The surface covered by the binder comprised a helix, neighbouring strands and several loops of phosphoribosyl-AMP cyclohydrolase from Actinomycetes. All structures and effects on binding described here were computed, and none was measured experimentally.

Target sequence: MPAPDAPLNGAPAPGPARPSRLDPAIAARLRRTPDGLVAAVVRAHDSGEVLMVAWMDDEALHRTLTTGRATYWSRSRGEYWVKGATSGNHQYVRSVALDCDGDALLVSVEQVGAACHTGQRTCFFTDLPVSSPEVTP

Starting minibinder, 76 residues: LQEEFDRLEQYSLRLNQQVYANAAKFKARPGLKARIHRLEVQIYDVFEKLWAGQVTEENLAEARRLLDQLAAAISQ

Predicted starting complex, target first:
């Protein structure tokens, strides 16, 4: 029996889950999850600091590219959201790159204030234990 | 009206690419950078109406007005 991730990768790639105005040439390069989503790794454009990870469908990507405001799809709420609309912690997009497999986006932003709703600069503040001494350069 | 909406989205996309290409200039000029950011917010708000199906002459004219102001700011 194939592993769950193997059947997802072996089946025809999912198309867009929702209507979108995204440029068809860009859309053709996306490799989406079964839910029609591509991961967006969001980083500060100046420092390279990784701020958060979120998800975009085709239309979220279209809105992001068209307006320079980072727009995501919320799976839990079933709606688009633009970062900073309520908090004022806006994300102004400075570049978007697609990874070599087409299944992830690197979104470089100018981040106003905190990226995380907890008030922290990034959402990556809970460390998990790792063994590091054996990989000293 | 739909053709104008399409043209305005392409215009906004080109202007956004120019904002990125001029980032160093805007970093050196905080007043201009702040104006560009305010325009980006206002443009998004108008596009939200257009994406929701409110493709009217009023909303298209407002989007064009804001985009022209963005283009002018980029050119300073």
């Amino acid at each position: 029996m194939p592993a769950p991730d193997a059947p997802l990768n072996g089946a025809p790639a999912p198309g867009p889950a929702r209507p979108s105005r995204l440029d068809p040439a860009i859309a053709a390069r996306l490799r989406r999850t079964p839910d029609g989503l591509v991961a967006a790794v969001v980083r500060a454009h100046d420092s390279g600091e990784v701020l958060m990870v979120a998800w975009m469908d085709d239309e979220a990507l279209h809105r992001t590219l068209t307006t320079g405001r980072a727009t995501y799809w919320s799976r839990s709420r079933g709606e688009y959201w633009v970062k900073g609309a309520t908090s004022g912690n806006h994300q102004y997009v400075r570049s978007v790159a697609l990874d070599c497999d087409g299944d992830a986006l690197l979104v470089s932003v100018e981040q106003v204030g905190a990226a995380c709703h907890t008030g922290q600069r990034t959402c990556f503040f809970t460390d998990l234990p790792v063994s590091s001494p054996e990989v000293t350069p | 009206l739909q053709e104008e909406f399409d043209r305005l989205e392409q215009y906004s996309l080109r202007l956004n690419q120019q904002v990125y290409a001029n980032a160093a200039k805007f970093k050196a000029r905080p007043g201009l950078k702040a104006r560009i950011h305010r325009l980006e917010v206002q443009i998004y708000d108008v596009f939200e109406k257009l994406w929701a199906g409110q493709v009217t002459e009023e909303n298209l004219a407002e989007a064009r007005r804001l985009l022209d102001q963005l283009a002018a700011a980029i050119s300073q």

In the starting model, the binder's first helix ran from target Arg21, past His62 and Thr66, to Arg94. Its second helix ran back from target Glu110 and Tyr92 to Thr67 and Arg63. Each mutant was made from, and compared with, the best design so far, termed the incumbent.

## Mutant 1: Tyr20 to Arg

Tyr20 to Arg was expected to improve binding and was carried forward. Both side chains lay against target Arg94, but contacts shifted elsewhere. Binder Leu13 and Ala23 gained packing against target Thr66 and Arg94, respectively, and binder Asn16 gained a hydrogen bond to the target's Gly68 backbone. These gains may have outweighed some packing lost by binder Glu9 and Glu40.

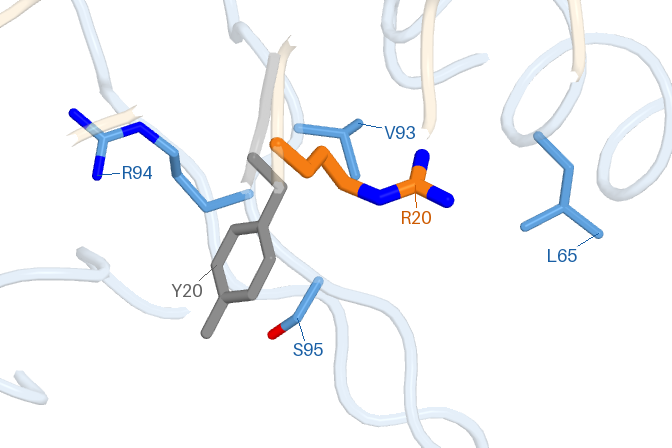
Tyr20 to Arg, with the old side chain in gray, the new one in orange, and target Leu65, Val93, Arg94 and Ser95 in blue. Only one of the repeated predictions is pictured each time, with dashes for its possible hydrogen bonds; a bond that most other predictions lack is treated as absent in the text.

## Mutant 2: Tyr44 to Gln

Tyr44 to Gln was examined, and the prediction was greatly reduced binding. On the second helix, tyrosine had packed against target Thr67, Arg69, Thr71 and Val82 and hydrogen-bonded to Thr71. Glutamine lost Thr71 and bonded to Thr67 instead, but probably could not replace the broad face of the ring.

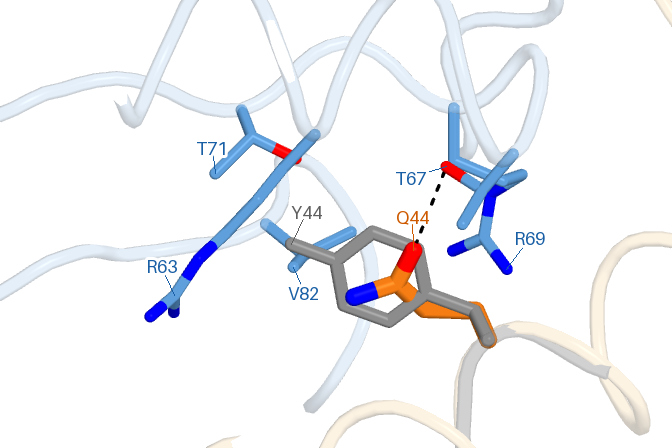
Tyr44 to Gln among target Arg63, Thr67, Arg69, Thr71 and Val82.

## Mutant 3: His37 to Asn

Relative to the incumbent, His37 to Asn left the predicted association about the same and was not retained. Asparagine stayed against target Tyr92 and added hydrogen bonds to Arg94 and Glu110. Two losses may have offset these: binder Ala23 no longer packed against target Arg94, and binder Tyr44 lost its bond to target Thr71.

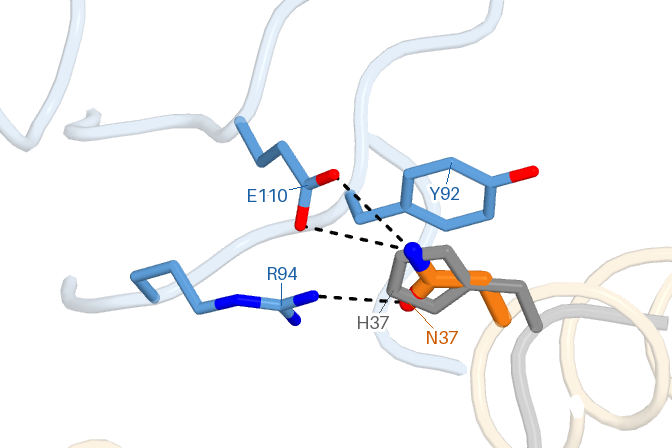
His37 to Asn beside target Tyr92, Arg94 and Glu110.

## Mutant 4: Asn16 to Gln

Asn16 to Gln was evaluated and predicted to bind far more weakly than the incumbent. Asparagine, midway along the first helix, had touched target Thr67 and hydrogen-bonded to the Gly68 backbone. The mutant could not be placed reliably; one extra methylene may have pushed the amide out of register with that backbone.

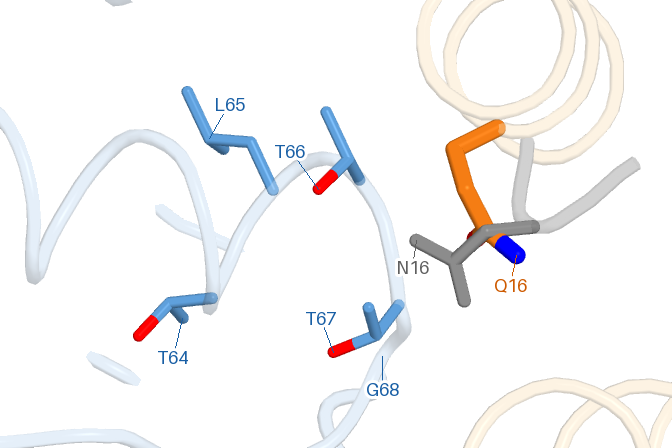
Asn16 to Gln alongside target Thr64 through Gly68.

## Mutant 5: Glu9 to Gln and Ser12 to Glu

The variant combining Glu9 to Gln and Ser12 to Glu was dropped, with far worse predicted binding. Binder Glu9 had formed a salt bridge with target Arg21 and a hydrogen bond to His62, while binder Ser12 had bonded to the target's Thr66 backbone. No dependable bound model emerged, and the two effects could not be separated.

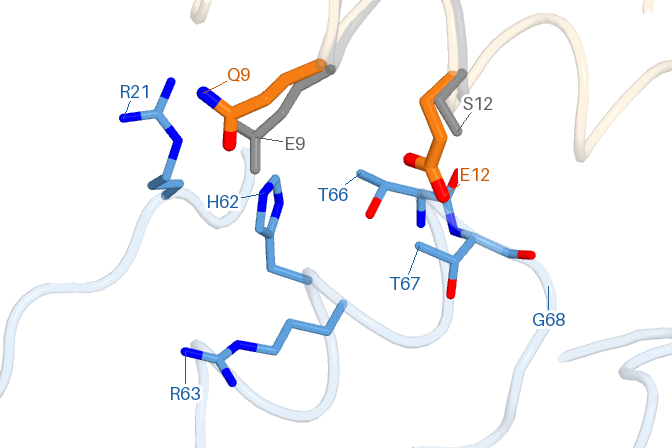
Glu9 to Gln and Ser12 to Glu, overlaid on the incumbent's pose near target Arg21, His62 and Thr66.

## Mutant 6: Ser12 to Ala and His37 to Tyr

Ser12 to Ala with His37 to Tyr was expected to leave binding essentially as it was, and neither edit was kept. Alanine gave up the hydrogen bond to target Thr66, whereas tyrosine kept the contact with target Tyr92 and added packing and a hydrogen bond to Glu110. The effects may have cancelled, or both may have been small.

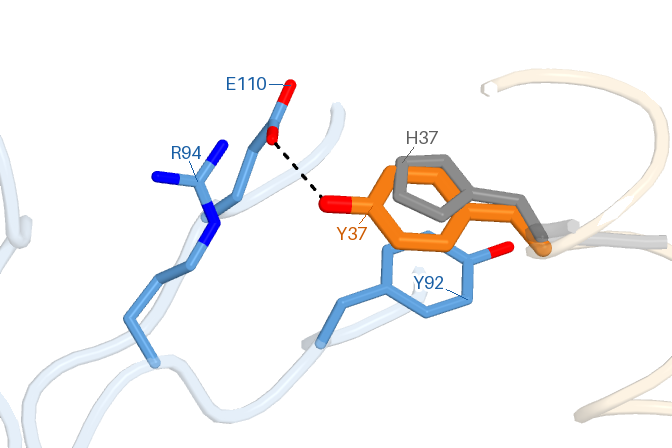
His37 to Tyr beside target Tyr92, Arg94 and Glu110.

## Mutant 7: His37 to Ile

For His37 to Ile, the prediction was sharply reduced binding. Isoleucine still met target Tyr92, but binder Ala23 and Val41 lost their packing against target Arg94 and His90, respectively. A branched, nonpolar side chain may have fitted poorly beside this charged patch and disturbed nearby contacts.

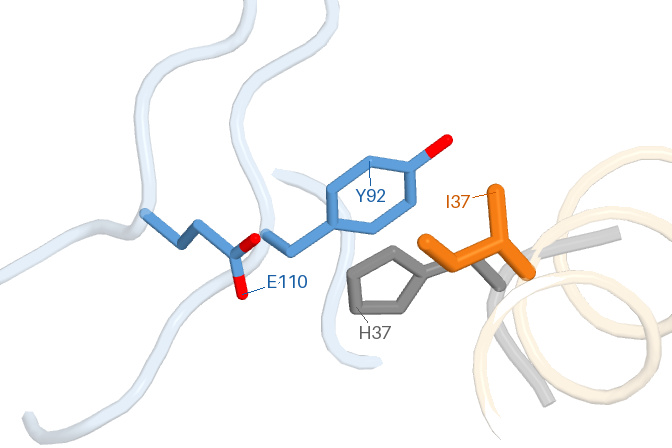
His37 to Ile near target Tyr92 and Glu110.

## Mutant 8: Glu9 to Lys

Relative to the incumbent, Glu9 to Lys greatly weakened the modelled association. The edit put a positive charge where glutamate had engaged target Arg21 and His62. Loss of the salt bridge and repulsion from the arginine were plausible causes, although the mutant's position on the target was uncertain.

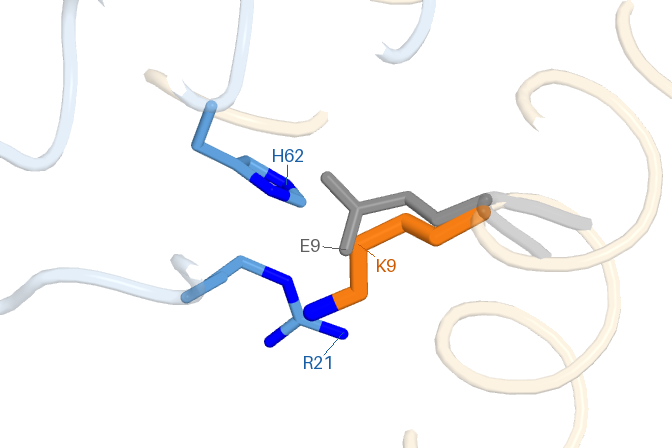
Glu9 to Lys, overlaid on the incumbent's pose beside target Arg21 and His62.

## Mutant 9: Asn16 to Ser

On evaluation, Asn16 to Ser was predicted to bind much more weakly than the incumbent. No trustworthy placement was found. Serine may have been too short to reproduce asparagine's contacts with target Thr67 and Gly68, which, together with the glutamine result, suggested a narrow tolerance for side-chain length.

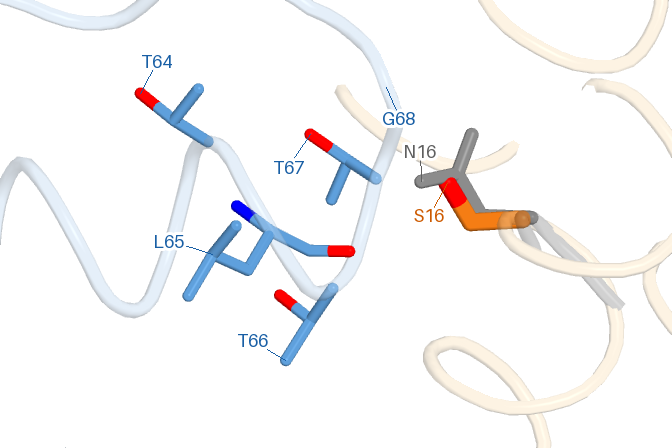
Asn16 to Ser, overlaid on the incumbent's pose along target Thr64 through Gly68.

## Mutant 10: Val41 to Gln

The Val41 to Gln variant was dropped, with worse predicted binding. Valine had rested against target His90, whereas glutamine only grazed His90 and Arg69. Binder Leu13 also lost its packing against target Leu65 and Thr66. A compact nonpolar group apparently seated this part of the second helix better than a flexible amide.

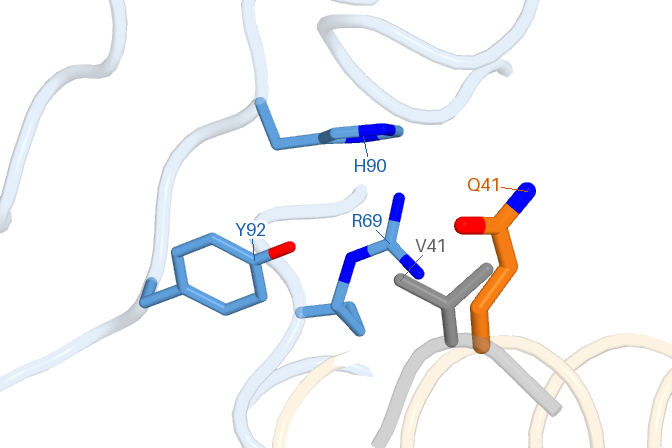
Val41 to Gln near target Arg69, His90 and Tyr92.

## Mutant 11: Gln2 to Ile and Ala23 to Leu

Gln2 to Ile with Ala23 to Leu was expected to weaken binding. Isoleucine lost glutamine's marginal contact with target Arg21, while leucine lay against target Arg94 as alanine had. These small differences did not explain the decline or identify which edit caused it.

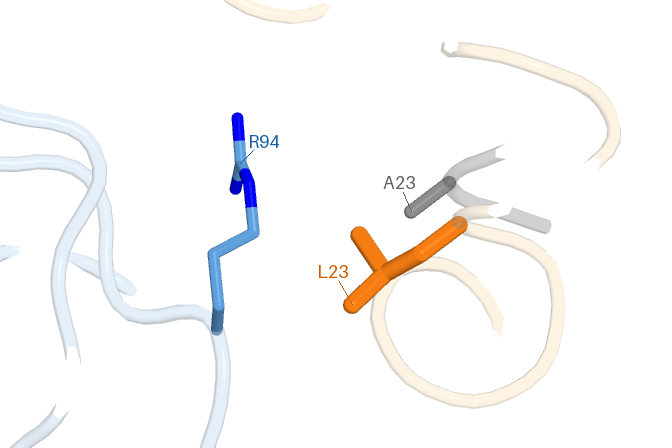
Ala23 to Leu beside target Arg94.

## Mutant 12: Glu40 to Gln

Glu40 to Gln was examined, and a prediction of enhanced binding made it the incumbent. Both residues only brushed target Thr67, Arg69 and Tyr92, with glutamine also approaching Gly68. Binder Arg20 gained a hydrogen bond to the target's Leu65 backbone, while binder Asn16 lost its bond to target Gly68. A neutral amide may have been easier to shield from water than a carboxylate lacking a firm partner.

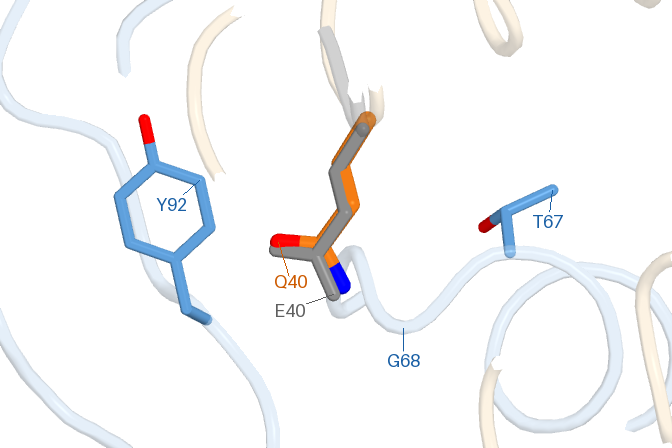
Glu40 to Gln near target Thr67, Gly68 and Tyr92.

## Mutant 13: Asn16 to Asp

Relative to the incumbent, Asn16 to Asp severely weakened the predicted association. Asparagine had by now been hydrogen-bonding to the target's Thr66 backbone and touching Thr66 and Thr67. The mutant had no well-defined bound position. Aspartate matches asparagine in size but lacks its side-chain hydrogen-bond donor, so shape alone appeared insufficient.

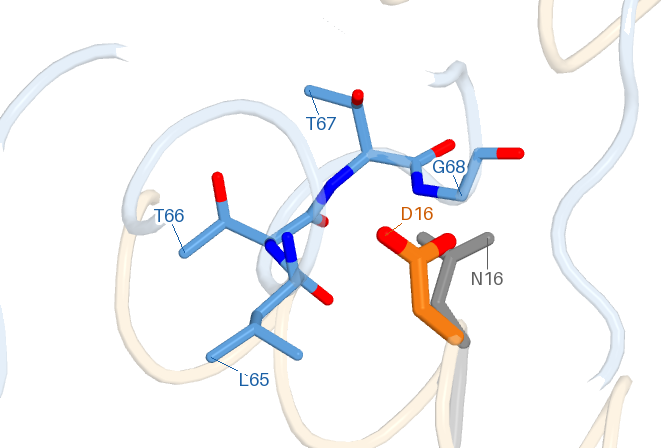
Asn16 to Asp, overlaid on the incumbent's pose along target Leu65 through Gly68.

## Mutant 14: Glu9 to Gln and Tyr44 to Gln

Evaluated together, Glu9 to Gln and Tyr44 to Gln gave far weaker computed binding than the incumbent. They removed the charge paired with target Arg21 and the ring lying against target Thr67, Arg69 and Val82, and no reliable complex resulted. The tyrosine edit had been very costly alone, so the cost of neutralizing binder Glu9 remained unresolved.

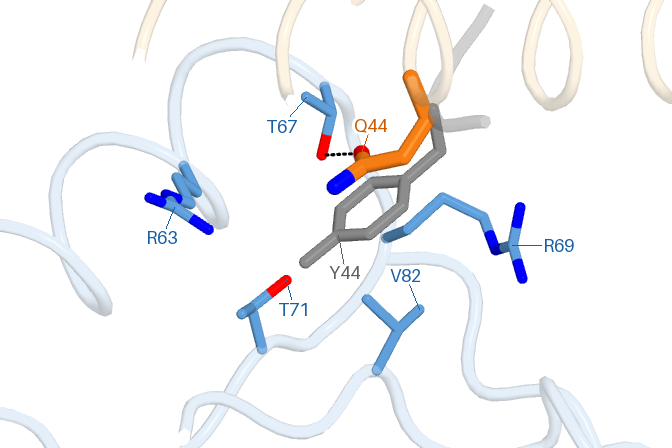
Tyr44 to Gln with target Arg63, Thr67, Arg69, Thr71 and Val82.

## Mutant 15: Phe47 to Glu

The Phe47 to Glu variant was discarded, with much worse predicted binding. Phenylalanine had made only light contact with target Thr67, too little to explain the loss directly, and the mutant could not be positioned with confidence. A charge here may have disrupted nonpolar packing at the interface or within the binder.

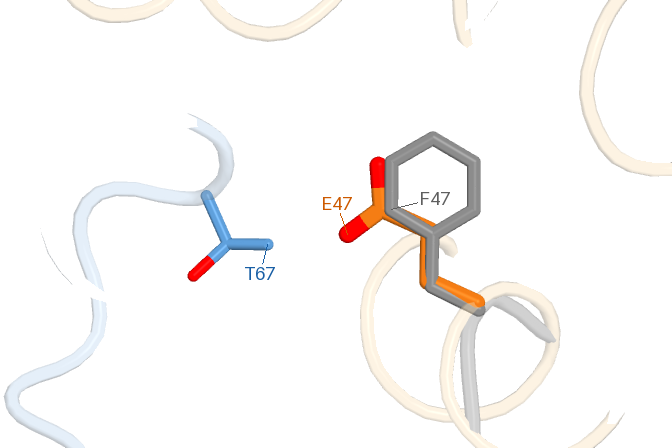
Phe47 to Glu, overlaid on the incumbent's pose beside target Thr67.

## Mutant 16: Phe5 to Trp and Lys27 to Asp

Phe5 to Trp with Lys27 to Asp was expected to improve binding, and both edits were carried forward. Lysine had lacked a stable target partner, whereas aspartate formed a salt bridge with target Arg94, despite the like charge of nearby Glu110. At the helix's other end, tryptophan made less contact with target Arg21 than phenylalanine had, and binder Glu9 lost packing there. The new bridge was a plausible source of the gain, but neither edit was tested alone.

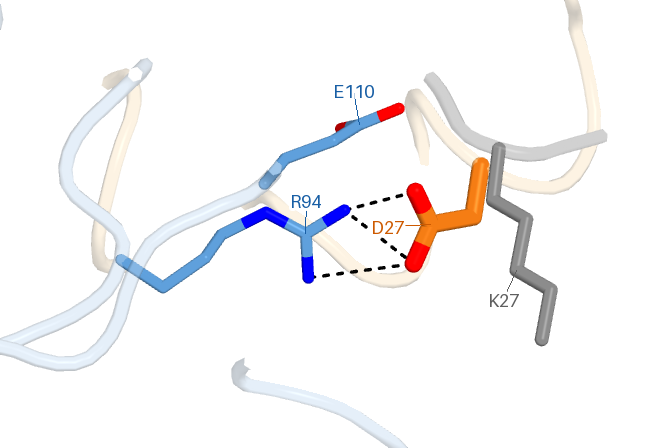
Lys27 to Asp near target Arg94 and Glu110.

## Mutant 17: Tyr44 to Phe

For Tyr44 to Phe, the prediction was little change in binding, and tyrosine was retained. Phenylalanine preserved the packing against target Thr67, Arg69 and Val82 without the hydrogen bond to Thr71. Set beside the glutamine result, this implied that the ring mattered more than its hydroxyl.

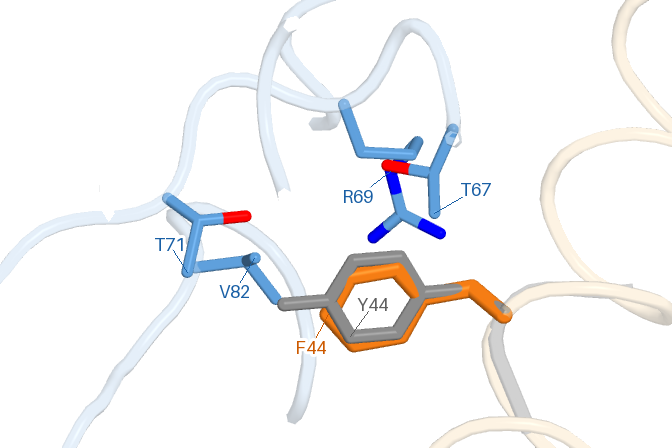
Tyr44 to Phe among target Thr67, Arg69, Thr71 and Val82.

## Mutant 18: Ala23 to Gln

Relative to the incumbent, Ala23 to Gln did not appreciably alter the modelled association and was not adopted. Glutamine kept the packing against target Arg94 and added a hydrogen bond to it, but binder Arg20 lost contact with target Val93, possibly cancelling any benefit.

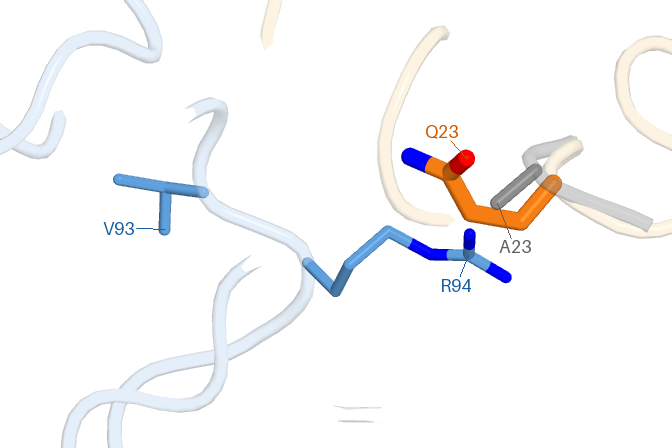
Ala23 to Gln beside target Val93 and Arg94.

## Mutant 19: Trp5 to Phe and Ser75 to Ala

Trp5 to Phe with Ser75 to Ala was evaluated and predicted to bind about as strongly as the incumbent, which was kept. Either ring merely skimmed target Arg21, and position 75, on the binder's third helix, made no lasting target contact. This tolerance for restoring phenylalanine pointed to binder Asp27 as the likelier contributor in mutant 16.

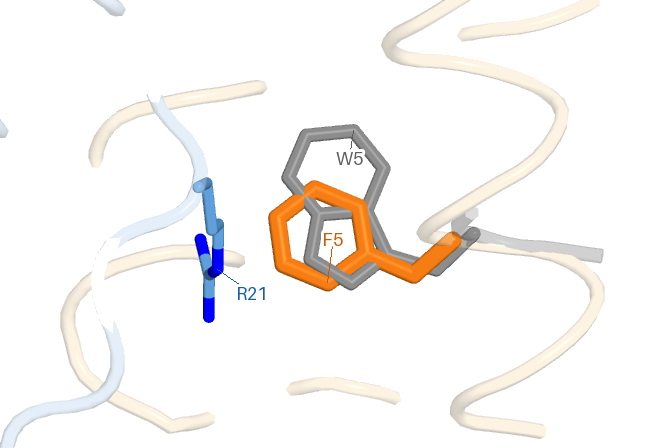
Trp5 to Phe beside target Arg21.

## Final design and target preferences

Mutant 16 ranked best overall, with far better predicted binding than the start and a confidently modelled interface. It carried Phe5 to Trp, Tyr20 to Arg, Lys27 to Asp and Glu40 to Gln.

Final sequence: LQEEWDRLEQYSLRLNQQVRANAAKFDARPGLKARIHRLQVQIYDVFEKLWAGQVTEENLAEARRLLDQLAAAISQ

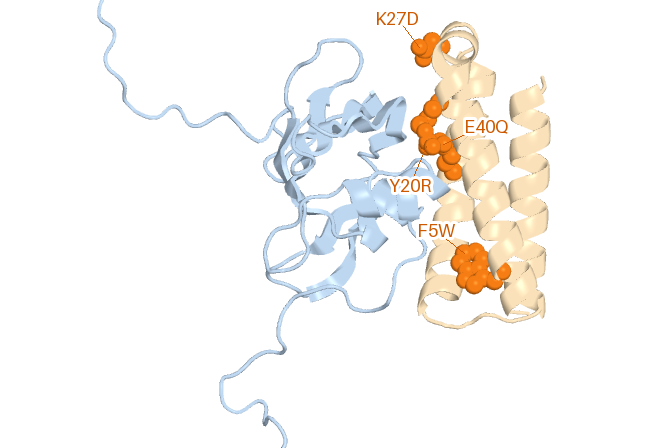
The final complex, with the target in pale blue, the binder in pale orange, and side chains differing from the start as orange spheres.

On the binder's first helix, the predictions favored acidic residues at positions 9 and 27, facing target Arg21 and Arg94. Between them, they favored hydrogen-bond donors able to reach the target backbone around Leu65 to Gly68: asparagine specifically at 16, and arginine over tyrosine at 20. On the second helix, they favored aromatic rings at 44 and 47 near target Thr67, compact valine at 41 against target His90, and neutral glutamine at 40. Position 37 accepted histidine, asparagine or, in a double mutant, tyrosine, all able to hydrogen-bond while lying against target Tyr92.

The predictions argued against a positive charge at binder position 9, even conservative replacements at 16, isoleucine at 37, glutamine at 41 or 44, and an acid at 47. Extra hydrogen bonds from positions 23 and 37 brought no net predicted gain, suggesting that new polar contacts should be weighed against the contacts lost elsewhere.